# Sequence Determinants of Minibinder Recognition of a SprT-like Domain

The target was the SprT-like domain-containing protein from Eubacteriales.

Target sequence: MKGSHIQKTLEDKVKRLAKEMFDWEMNKPVLISNRMKRTLGQYVWIINQDTKRPELVRFQFAAKLFRDGYSEEDIELVIKHELIHWYTDTIEGRPCHHNEIWKANCRRFGILDSRLVDLENNKNRQDYKWRYQCTNPKCGVIYNRYRRIPKNYVCGKCRGVLREHPLSSVVRPI

Starting binder sequence: MKIKIKFQFNGRPEMIHIFEDPDISDEDILEIISDFVEETDLNGIAGIVEKNGTKYEVYIYDF

Predicted starting complex, target first:
Amino acid sequence: MKGSHIQKTLEDKVKRLAKEMFDWEMNKPVLISNRMKRTLGQYVWIINQDTKRPELVRFQFAAKLFRDGYSEEDIELVIKHELIHWYTDTIEGRPCHHNEIWKANCRRFGILDSRLVDLENNKNRQDYKWRYQCTNPKCGVIYNRYRRIPKNYVCGKCRGVLREHPLSSVVRPI
Amino acid sequence: MKIKIKFQFNGRPEMIHIFEDPDISDEDILEIISDFVEETDLNGIAGIVEKNGTKYEVYIYDF
Repeated sequence: MKGSHIQKTLEDKVKRLAKEMFDWEMNKPVLISNRMKRTLGQYVWIINQDTKRPELVRFQFAAKLFRDGYSEEDIELVIKHELIHWYTDTIEGRPCHHNEIWKANCRRFGILDSRLVDLENNKNRQDYKWRYQCTNPKCGVIYNRYRRIPKNYVCGKCRGVLREHPLSSVVRPI
Repeated sequence: MKIKIKFQFNGRPEMIHIFEDPDISDEDILEIISDFVEETDLNGIAGIVEKNGTKYEVYIYDF
């Protein structure tokens, strides 16, 4: 399937599902990303702190959805997951993450928790390779990452300098 | 331009990214946040962005 055909097909699927599920004439960008190595879909929205108005920015989906043998049903499940985030947050007027309201909307629109678990289990599973520990002796918070991060990050708890350590390959994400 | 991105998971602090980039676009900032999501298994990351005193919150929900 050619790249321009994949993009058009994805846009059409997102718009069709948005219309079917929510009577929504969705008009925001839909991106295909080669940078999404772990996640299959992302919903991106902004709250301007001065105005308190939420704004949907875009949906984006991993290019691997179209390379790695995912079924049409699985691709639509990923799209529905992100659309339900939009719907839930829009109705509630606040970010709901994966709370009970979001879960109830998933059930209302026929998204089964067991199917979502199956898709998550099919993601690439990698061990963390790097540990960053806050050097403040009164803090000591630890962050694990798959890849090295730039040096201009600091501890979120105390703003202390982080010490980088390579990890053995046995630390699994939770 | 001074940029500060305070990452959070369910209101709990994660790392803070502090840097200067006079030519950075909002799209570049969104890509930084998306890349941060890719580097951890935490679900539902928020980034509180401060760009020259202007603040906004970015939410990325992943699957």

All structures and binding outcomes described here were computed by models; none was measured in an experiment.

## Strand 2 and helix 1 against Asn152, Tyr153 and Arg58

The first mutant carried H17R, on strand 2 of the binder. Set against the starting design, it was predicted to be a stronger binder of the target, and it became the working design, the reference for the next substitution. His17 had hydrogen-bonded to the target's Asn152 and Tyr153. Arg17 kept the Asn152 hydrogen bond, still lay against both residues and also reached the target's Pro150. The longer side chain probably helped by widening the contact.

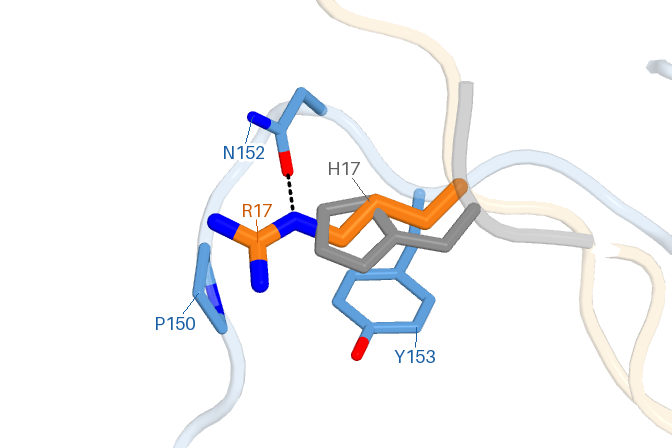
H17R on the binder, with target residues Pro150, Asn152 and Tyr153. The close-ups each come from a single predicted structure, whose polar contacts are dashed; a bond that most other predictions lack is treated as absent in the text.

The next mutant placed a charge on helix 1 through L30K. As far as binding the target goes, the substitution was predicted to be strongly detrimental, and the working design was kept. Leu30 had rested against the target's Arg58. The model gave no reliable placement for Lys30, so its contacts cannot be read. A plausible reason is charge: lysine would bring a second positive group towards Arg58 in place of a nonpolar side chain.

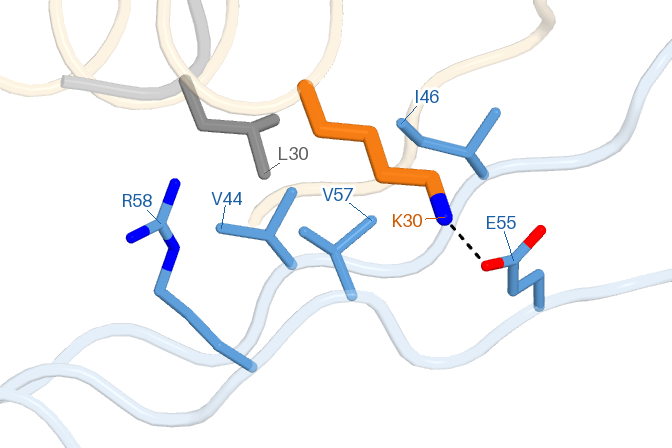
L30K on the binder, with target residues Val44, Ile46, Glu55, Val57 and Arg58.

R17F returned to strand 2. It seems from the predictions that this substitution, when placed in the working design, was unfavorable to binding, and it was not carried forward. Phe17 still touched the target's Asn152 and Tyr153, but it lost Pro150 and the hydrogen bond to Asn152. Phenylalanine has no polar group with which to replace that bond, which may account for the decline.

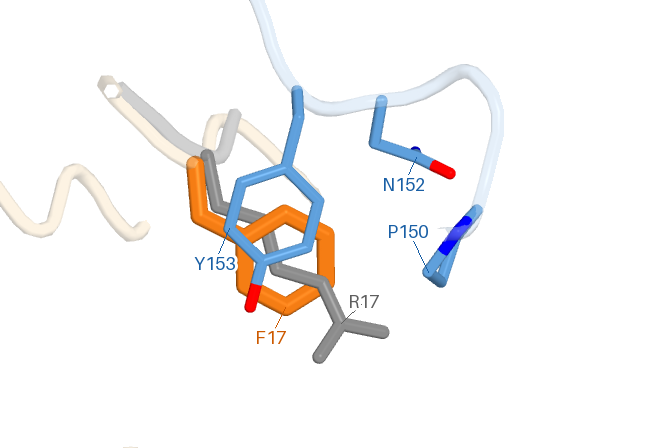
R17F on the binder, with target residues Pro150, Asn152 and Tyr153.

## Strand 4, the Thr40 loop and the helix 1 face

A quadruple mutant combined I18L on strand 2, T40E and L42D in the loop after helix 1, and I60R on strand 4. In our computational screen, the combination was predicted to weaken binding severely, and the working design stood. Ile18 had paired through its backbone with the target's Asn152, Thr40 had hydrogen-bonded to Arg38 and Tyr128, Leu42 had made only slight contact with Arg38, and Ile60 had covered Gln42 and Val44. None of the replacements was placed reliably. Putting charge at the nonpolar Ile60 site may have contributed, but the four effects cannot be separated.

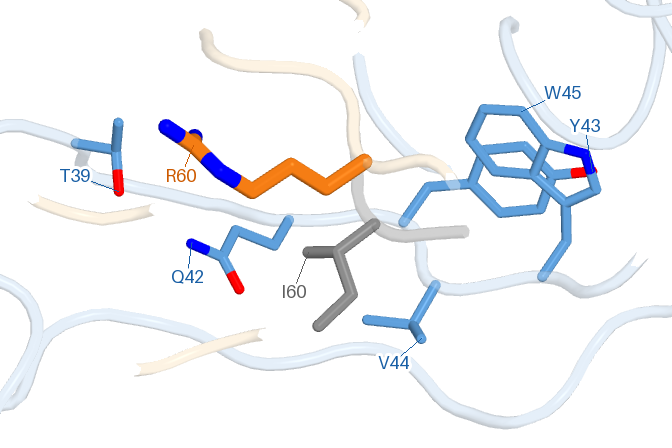
I60R on the binder, with target residues Thr39, Gln42, Tyr43, Val44 and Trp45.

F36M, on helix 1, was assessed next; the mutant was predicted to perform like the working design, which was retained. Both Phe36 and Met36 lay against the target's Arg145 and Tyr153. Methionine is also large and nonpolar, which probably explains the tolerance, even though Glu14 lost a backbone hydrogen bond to Tyr143 and Asn43 lost its contact with His98.

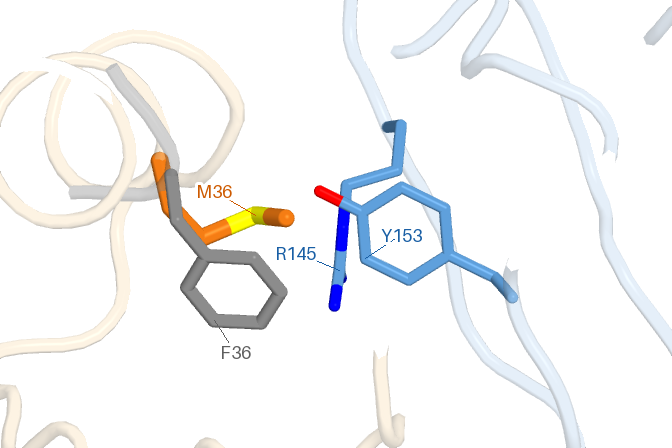
F36M on the binder, with target residues Arg145 and Tyr153.

Another quadruple mutant joined E14A on strand 2, L30F and F36Y on helix 1, and E57Y on strand 4. Set against the working design, it was predicted to be a weaker binder of the target and was set aside. Ala14 kept the backbone hydrogen bonds to Tyr143 and Gly156 but lost the salt bridge that Glu14 had made with the target's Arg145. Phe30 moved from Arg58 to Ile46 and Val57, Tyr36 held the contacts of Phe36, and Tyr57 gained backbone pairing with Ile47. The missing negative charge at position 14 is one possible cause, though this mutant does not isolate it.

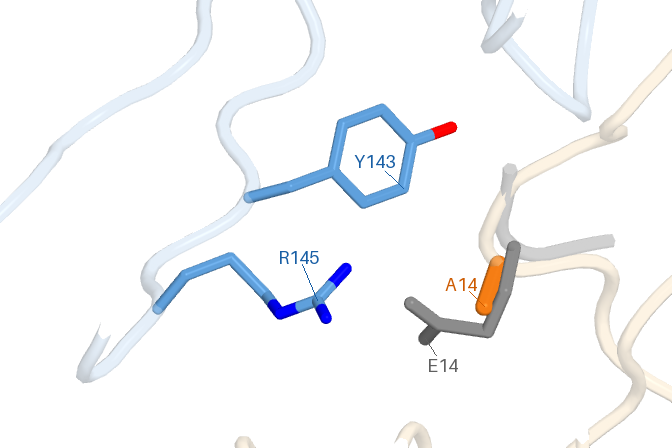
E14A on the binder, with target residues Tyr143 and Arg145.

F7Y on strand 1 was then combined with E38I on helix 1. As far as binding the target goes, the pair was predicted to be severely detrimental, leaving the working design in place. Phe7 had sat against the target's Tyr153. The side chain of Glu38 had hydrogen-bonded to the backbone of Lys37, Arg38 and Thr39, and to the side chains of Thr39 and Gln42. The model placed neither new residue dependably. Isoleucine cannot form such hydrogen bonds, a likely part of the loss, but the share due to F7Y is unknown.

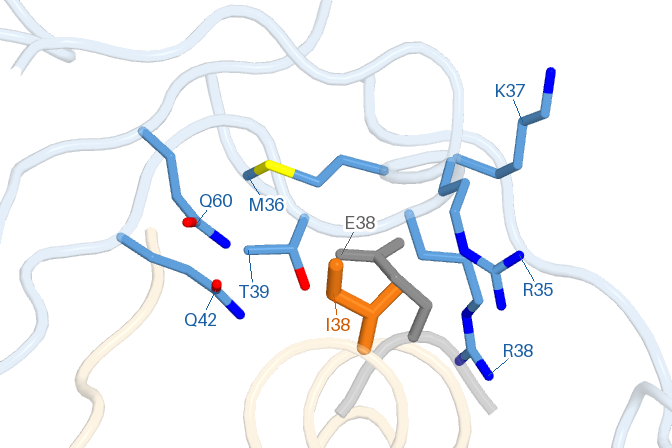
E38I on the binder, with target residues Arg35, Met36, Lys37, Arg38, Thr39, Gln42 and Gln60.

## The strand 4 terminus, helix 1 and strand 1

F63L altered the last residue of strand 4. It seems from the predictions that this substitution, when placed in the working design, was inconsequential for binding, and Phe63 stayed. Leu63 preserved the backbone pairing with the target's Leu40 and Gly41 and the contacts with Val78, His81 and Leu116. It gave up contacts with Leu40, Leu119 and Glu120 and a backbone hydrogen bond to Lys123. Leucine, though smaller, is still nonpolar, and that may have been enough here.

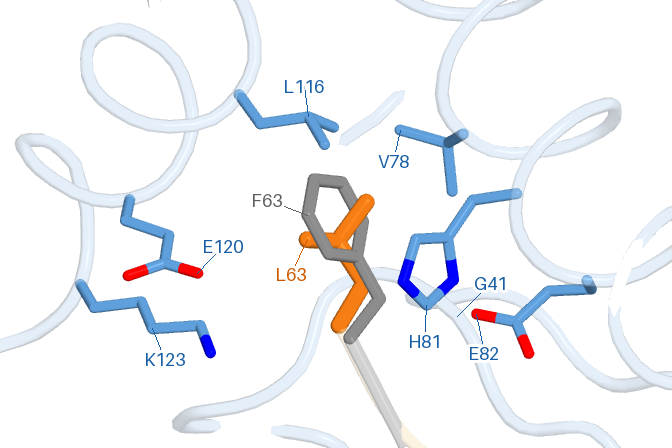
F63L on the binder, with target residues Gly41, Val78, His81, Glu82, Leu116, Glu120 and Lys123.

E31Y replaced an acid on helix 1. In our computational screen, it was predicted to leave binding unchanged, and the working design was not altered. Glu31 had formed salt bridges with the target's Arg35 and Arg58; Tyr31 lay against Arg35 only. The aromatic contact may have made up for the lost charge pairing.

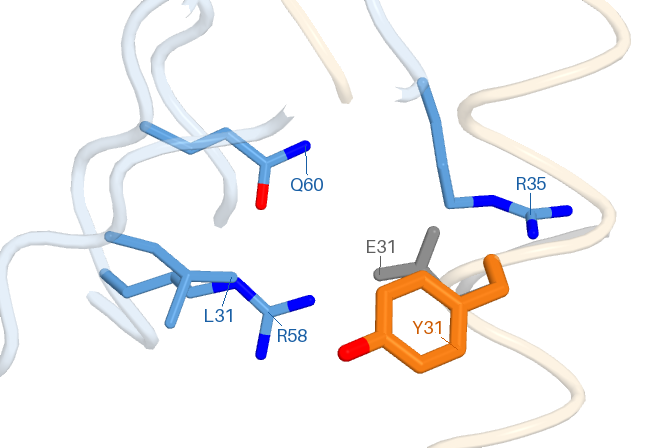
E31Y on the binder, with target residues Leu31, Arg35, Arg58 and Gln60.

F7L tested strand 1 by itself. The mutant was predicted to underperform the working design by a wide margin and was rejected. Phe7 had been in firm contact with the target's Tyr153, whereas Leu7 only grazed it. Phe36 also lost its contact with Tyr153, and Glu39 lost Arg145. Leucine is smaller and not aromatic, so it was probably a poor partner for this tyrosine.

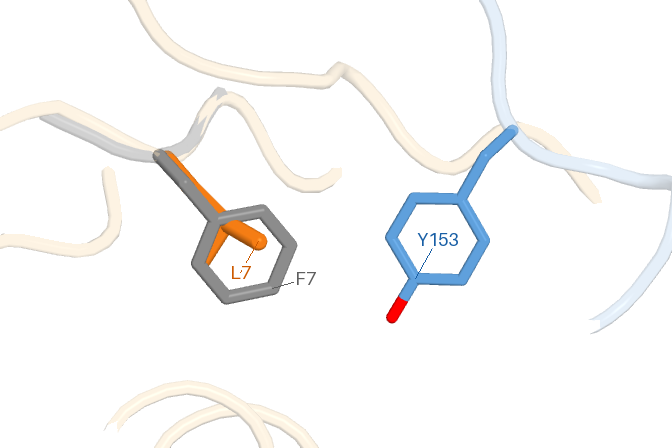
F7L on the binder, with target residue Tyr153.

## The Thr40 loop and the acidic positions

T40S trimmed the loop residue that follows helix 1. Set against the working design, the variant was predicted to be a weaker binder of the target, and Thr40 was kept. Ser40 retained the backbone hydrogen bond to the target's Arg38 but lost the hydrogen bond to Tyr128. Nearby, Glu39 lost its backbone pairing with Tyr146, while Asp41 gained a hydrogen bond to that residue. Because serine keeps the hydroxyl and lacks only a methyl group, the result is only partly explained.

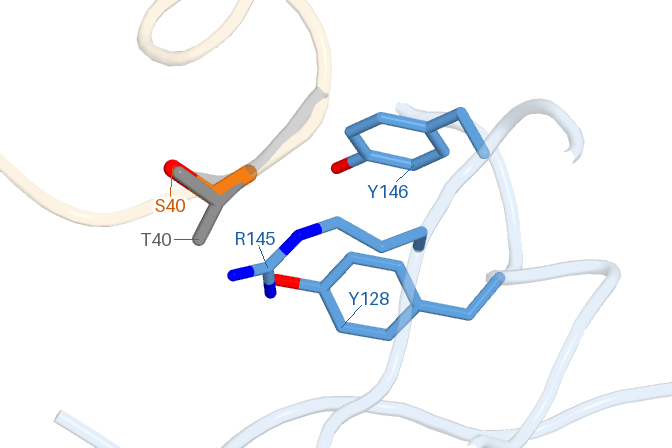
T40S on the binder, with target residues Tyr128, Arg145 and Tyr146.

E27K reversed a charge on helix 1. As far as binding the target goes, it was predicted to be neutral, and the working design carried on without it. Glu27 had formed a salt bridge with the target's Arg58; Lys27, of like charge to that arginine, made no lasting contact. The salt bridge had presumably contributed little.

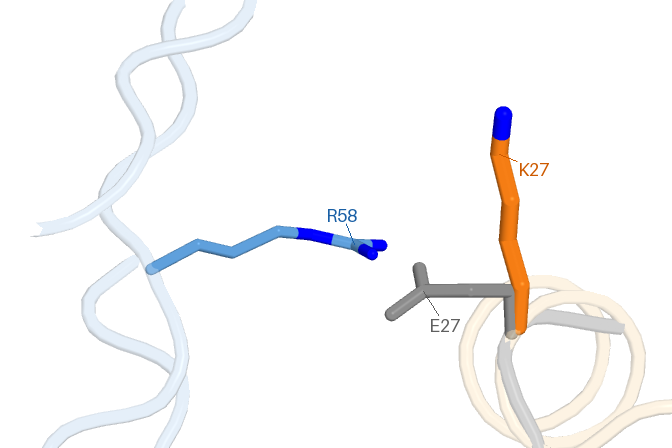
E27K on the binder, with target residue Arg58.

E14F examined position 14 alone. It seems from the predictions that this substitution, when placed in the working design, was unfavorable to binding, and Glu14 remained. Phe14 preserved the backbone hydrogen bonds to the target's Tyr143 and Gly156 and the contact with Tyr143, but not the salt bridge with Arg145. Loss of the negative charge is the likeliest reason.

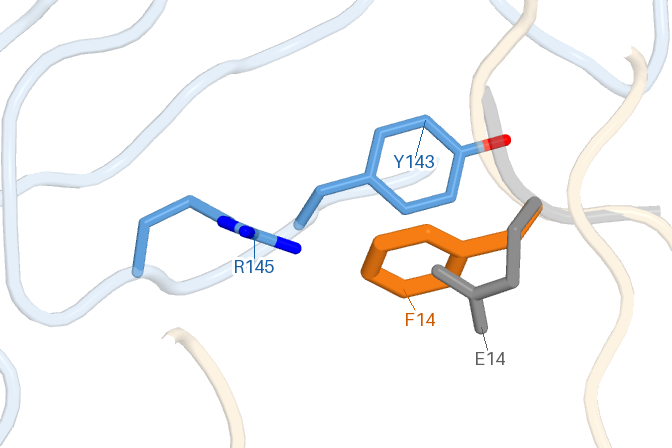
E14F on the binder, with target residues Tyr143 and Arg145.

## The end of helix 1 and the turn facing His97 and His98

A double mutant paired E39D, at the end of helix 1, with G44E, at the start of strand 3. In our computational screen, it was predicted to strengthen binding, and it became the working design. Asp39 kept the backbone pairing with the target's Tyr146 and the salt bridge with Arg147, and formed another with Arg145. Gly44 had made no lasting contact, whereas Glu44 hydrogen-bonded to His97. That new polar contact may have helped, but the two substitutions were not tested apart.

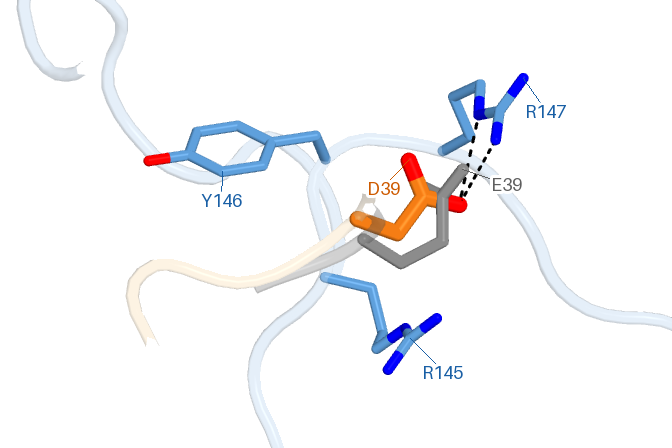
E39D on the binder, with target residues Arg145, Tyr146 and Arg147.

The following mutant united E14D and M15E on strand 2, T40I in the loop and F63N on strand 4. The mutant was predicted to underperform the working design severely, and all four changes were dropped. Met15 had been surrounded by the target's Tyr132, Tyr143, Arg145, Ile149, Tyr153 and Leu162, and Phe63 had occupied a largely nonpolar site around Leu40, Val78 and Leu116. Glu14 had met Tyr143 and Gly156, and Thr40 had touched Arg145. No replacement was placed with confidence. Polar groups at positions 15 and 63 were probably ill suited to such surroundings, though no single change can be blamed.

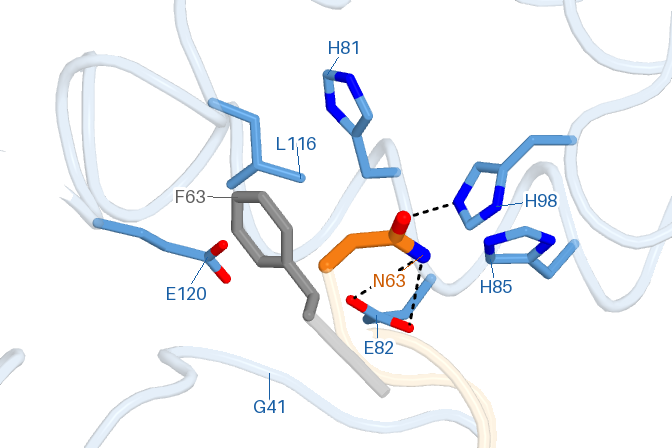
F63N on the binder, with target residues Gly41, His81, Glu82, His85, His98, Leu116 and Glu120.

N43D changed the loop just before Glu44. Set against the working design, the variant was predicted to be a stronger binder of the target, and it was carried forward. Asn43 had touched the target's His98; Asp43 kept that contact and added a hydrogen bond. A negative charge may suit histidine, which can carry a positive one.

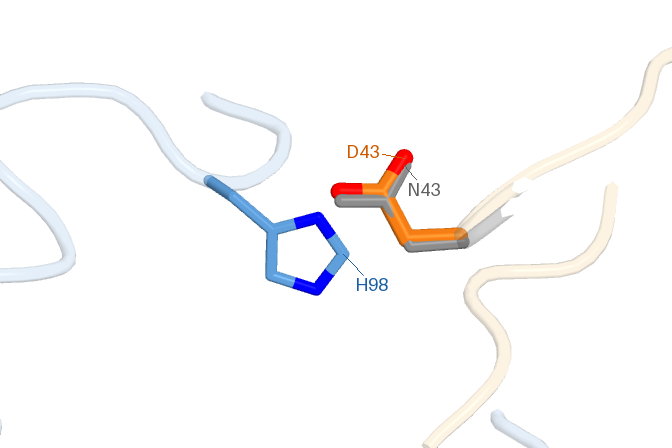
N43D on the binder, with target residue His98.

## Strand 2 revisited and the outer part of strand 4

P13I, E14Y and R17H on strand 2 were combined with E44G on strand 3. As far as binding the target goes, the set was predicted to be strongly detrimental, and the working design was unchanged. Ile13 still met the target's Gly156, Tyr14 retained its backbone hydrogen bonds and gained contact with Tyr143, and His17 hydrogen-bonded to both Asn152 and Tyr153. Gly44, however, lost the hydrogen bond to His97, having no side chain to supply it, and Met15 lost Tyr132 and Arg145. These losses may have mattered, but the contacts do not fully explain so large a decline.

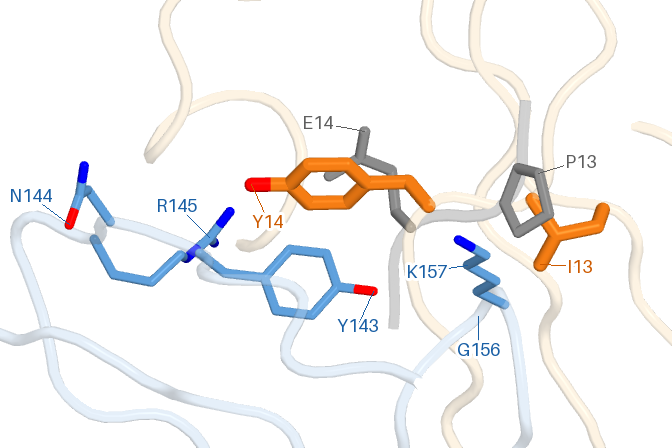
E14Y and P13I on the binder, with target residues Tyr143, Asn144, Arg145, Gly156 and Lys157.

D41G in the loop was paired with Y59N on strand 4. It seems from the predictions that these substitutions, when placed together in the working design, were inconsequential for binding, and they were not adopted. Asp41 had formed a salt bridge with the target's Arg38 and hydrogen bonds to Tyr128 and Tyr146; Gly41 left only slight contacts. Asn59 maintained the backbone pairing with Trp45 and added a side-chain hydrogen bond to its backbone. That gain may have offset part of the loss at position 41.

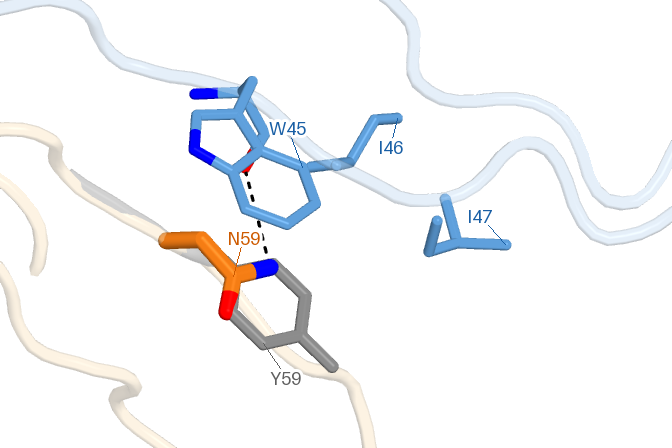
Y59N on the binder, with target residues Trp45, Ile46 and Ile47.

L30I on helix 1 was introduced with T54K, V58I and D62A on strand 4. In our computational screen, the combination was predicted to strengthen binding, and it replaced the working design. Ile30 kept Leu30's contacts with the target's Val44 and Arg58, Lys54 made no lasting contact, and Ile58 touched Val44, Trp45 and Ile46 only lightly. Ala62 lost the hydrogen bonds that Asp62 had made to Thr39 and Gln42. Elsewhere, Glu14 regained its salt bridge with Arg145 and Glu38 its hydrogen bond to Gln42. The direct contacts do not explain the improvement, and no single substitution can be credited.

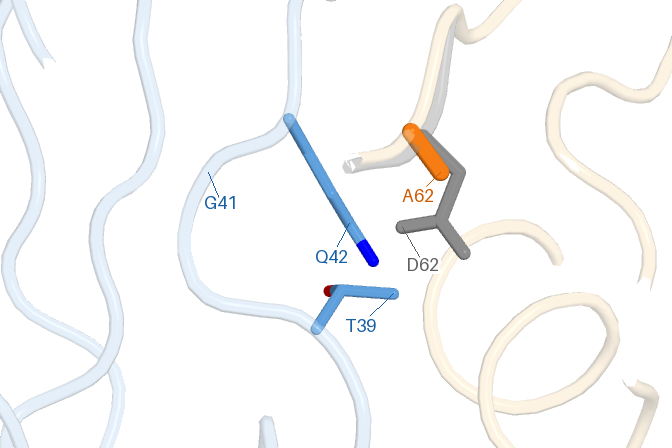
D62A on the binder, with target residues Thr39, Gly41 and Gln42.

This last mutant was the best design overall, predicted to bind far better than the starting design. It carried H17R, L30I, E39D, N43D, G44E, T54K, V58I and D62A.

Final binder sequence: MKIKIKFQFNGRPEMIRIFEDPDISDEDIIEIISDFVEDTDLDEIAGIVEKNGKKYEIYIYAF

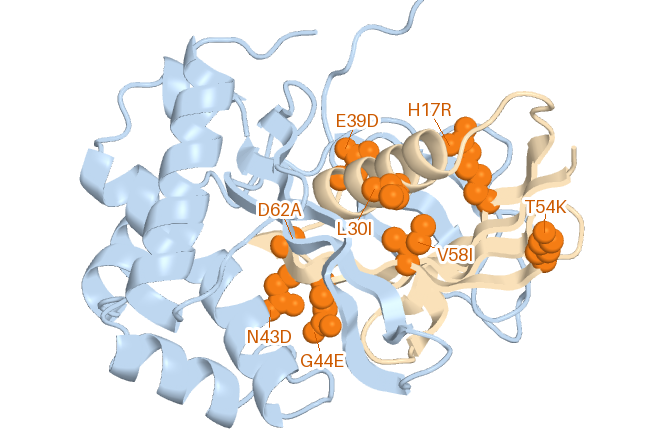
The whole final complex, with the target in pale blue, the binder in pale orange and the side chains that differ from the start as orange spheres.

## What this target wants from a binder

The predictions favor an aromatic anchor at position 7, against the target's Tyr153: leucine alone was far worse, and tyrosine failed in company with E38I. Position 17, beside Asn152 and Tyr153, favored arginine over histidine and phenylalanine when each was compared singly.

Position 14 favored glutamate, near the target's Arg145. Phenylalanine was worse by itself; alanine, aspartate and tyrosine appeared only in losing combinations. Acids at positions 43 and 44, facing His98 and His97, also looked favorable, with direct support for Asp43 and shared credit for Glu44. Asp39, near Arg145 and Arg147, arrived with Glu44 and has the same doubt.

Nonpolar side chains suited positions 30, 36 and 63. Lysine at position 30 was strongly unfavorable, while methionine at 36 and leucine at 63 were tolerated. Met15 and Ile60 also filled nonpolar roles, but their charged replacements were tested only in combinations. Glu38 appeared valuable for its many hydrogen bonds, with similar uncertainty, and Thr40 was preferred to serine.

Positions 27 and 31 were more permissive, despite their salt bridges. What the predictions advise against is positive charge near Arg58 at position 30, loss of the aromatic ring at position 7, and loss of the acid at position 14. They also counsel caution over polar or charged groups at the nonpolar sites of Met15, Ile60 and Phe63.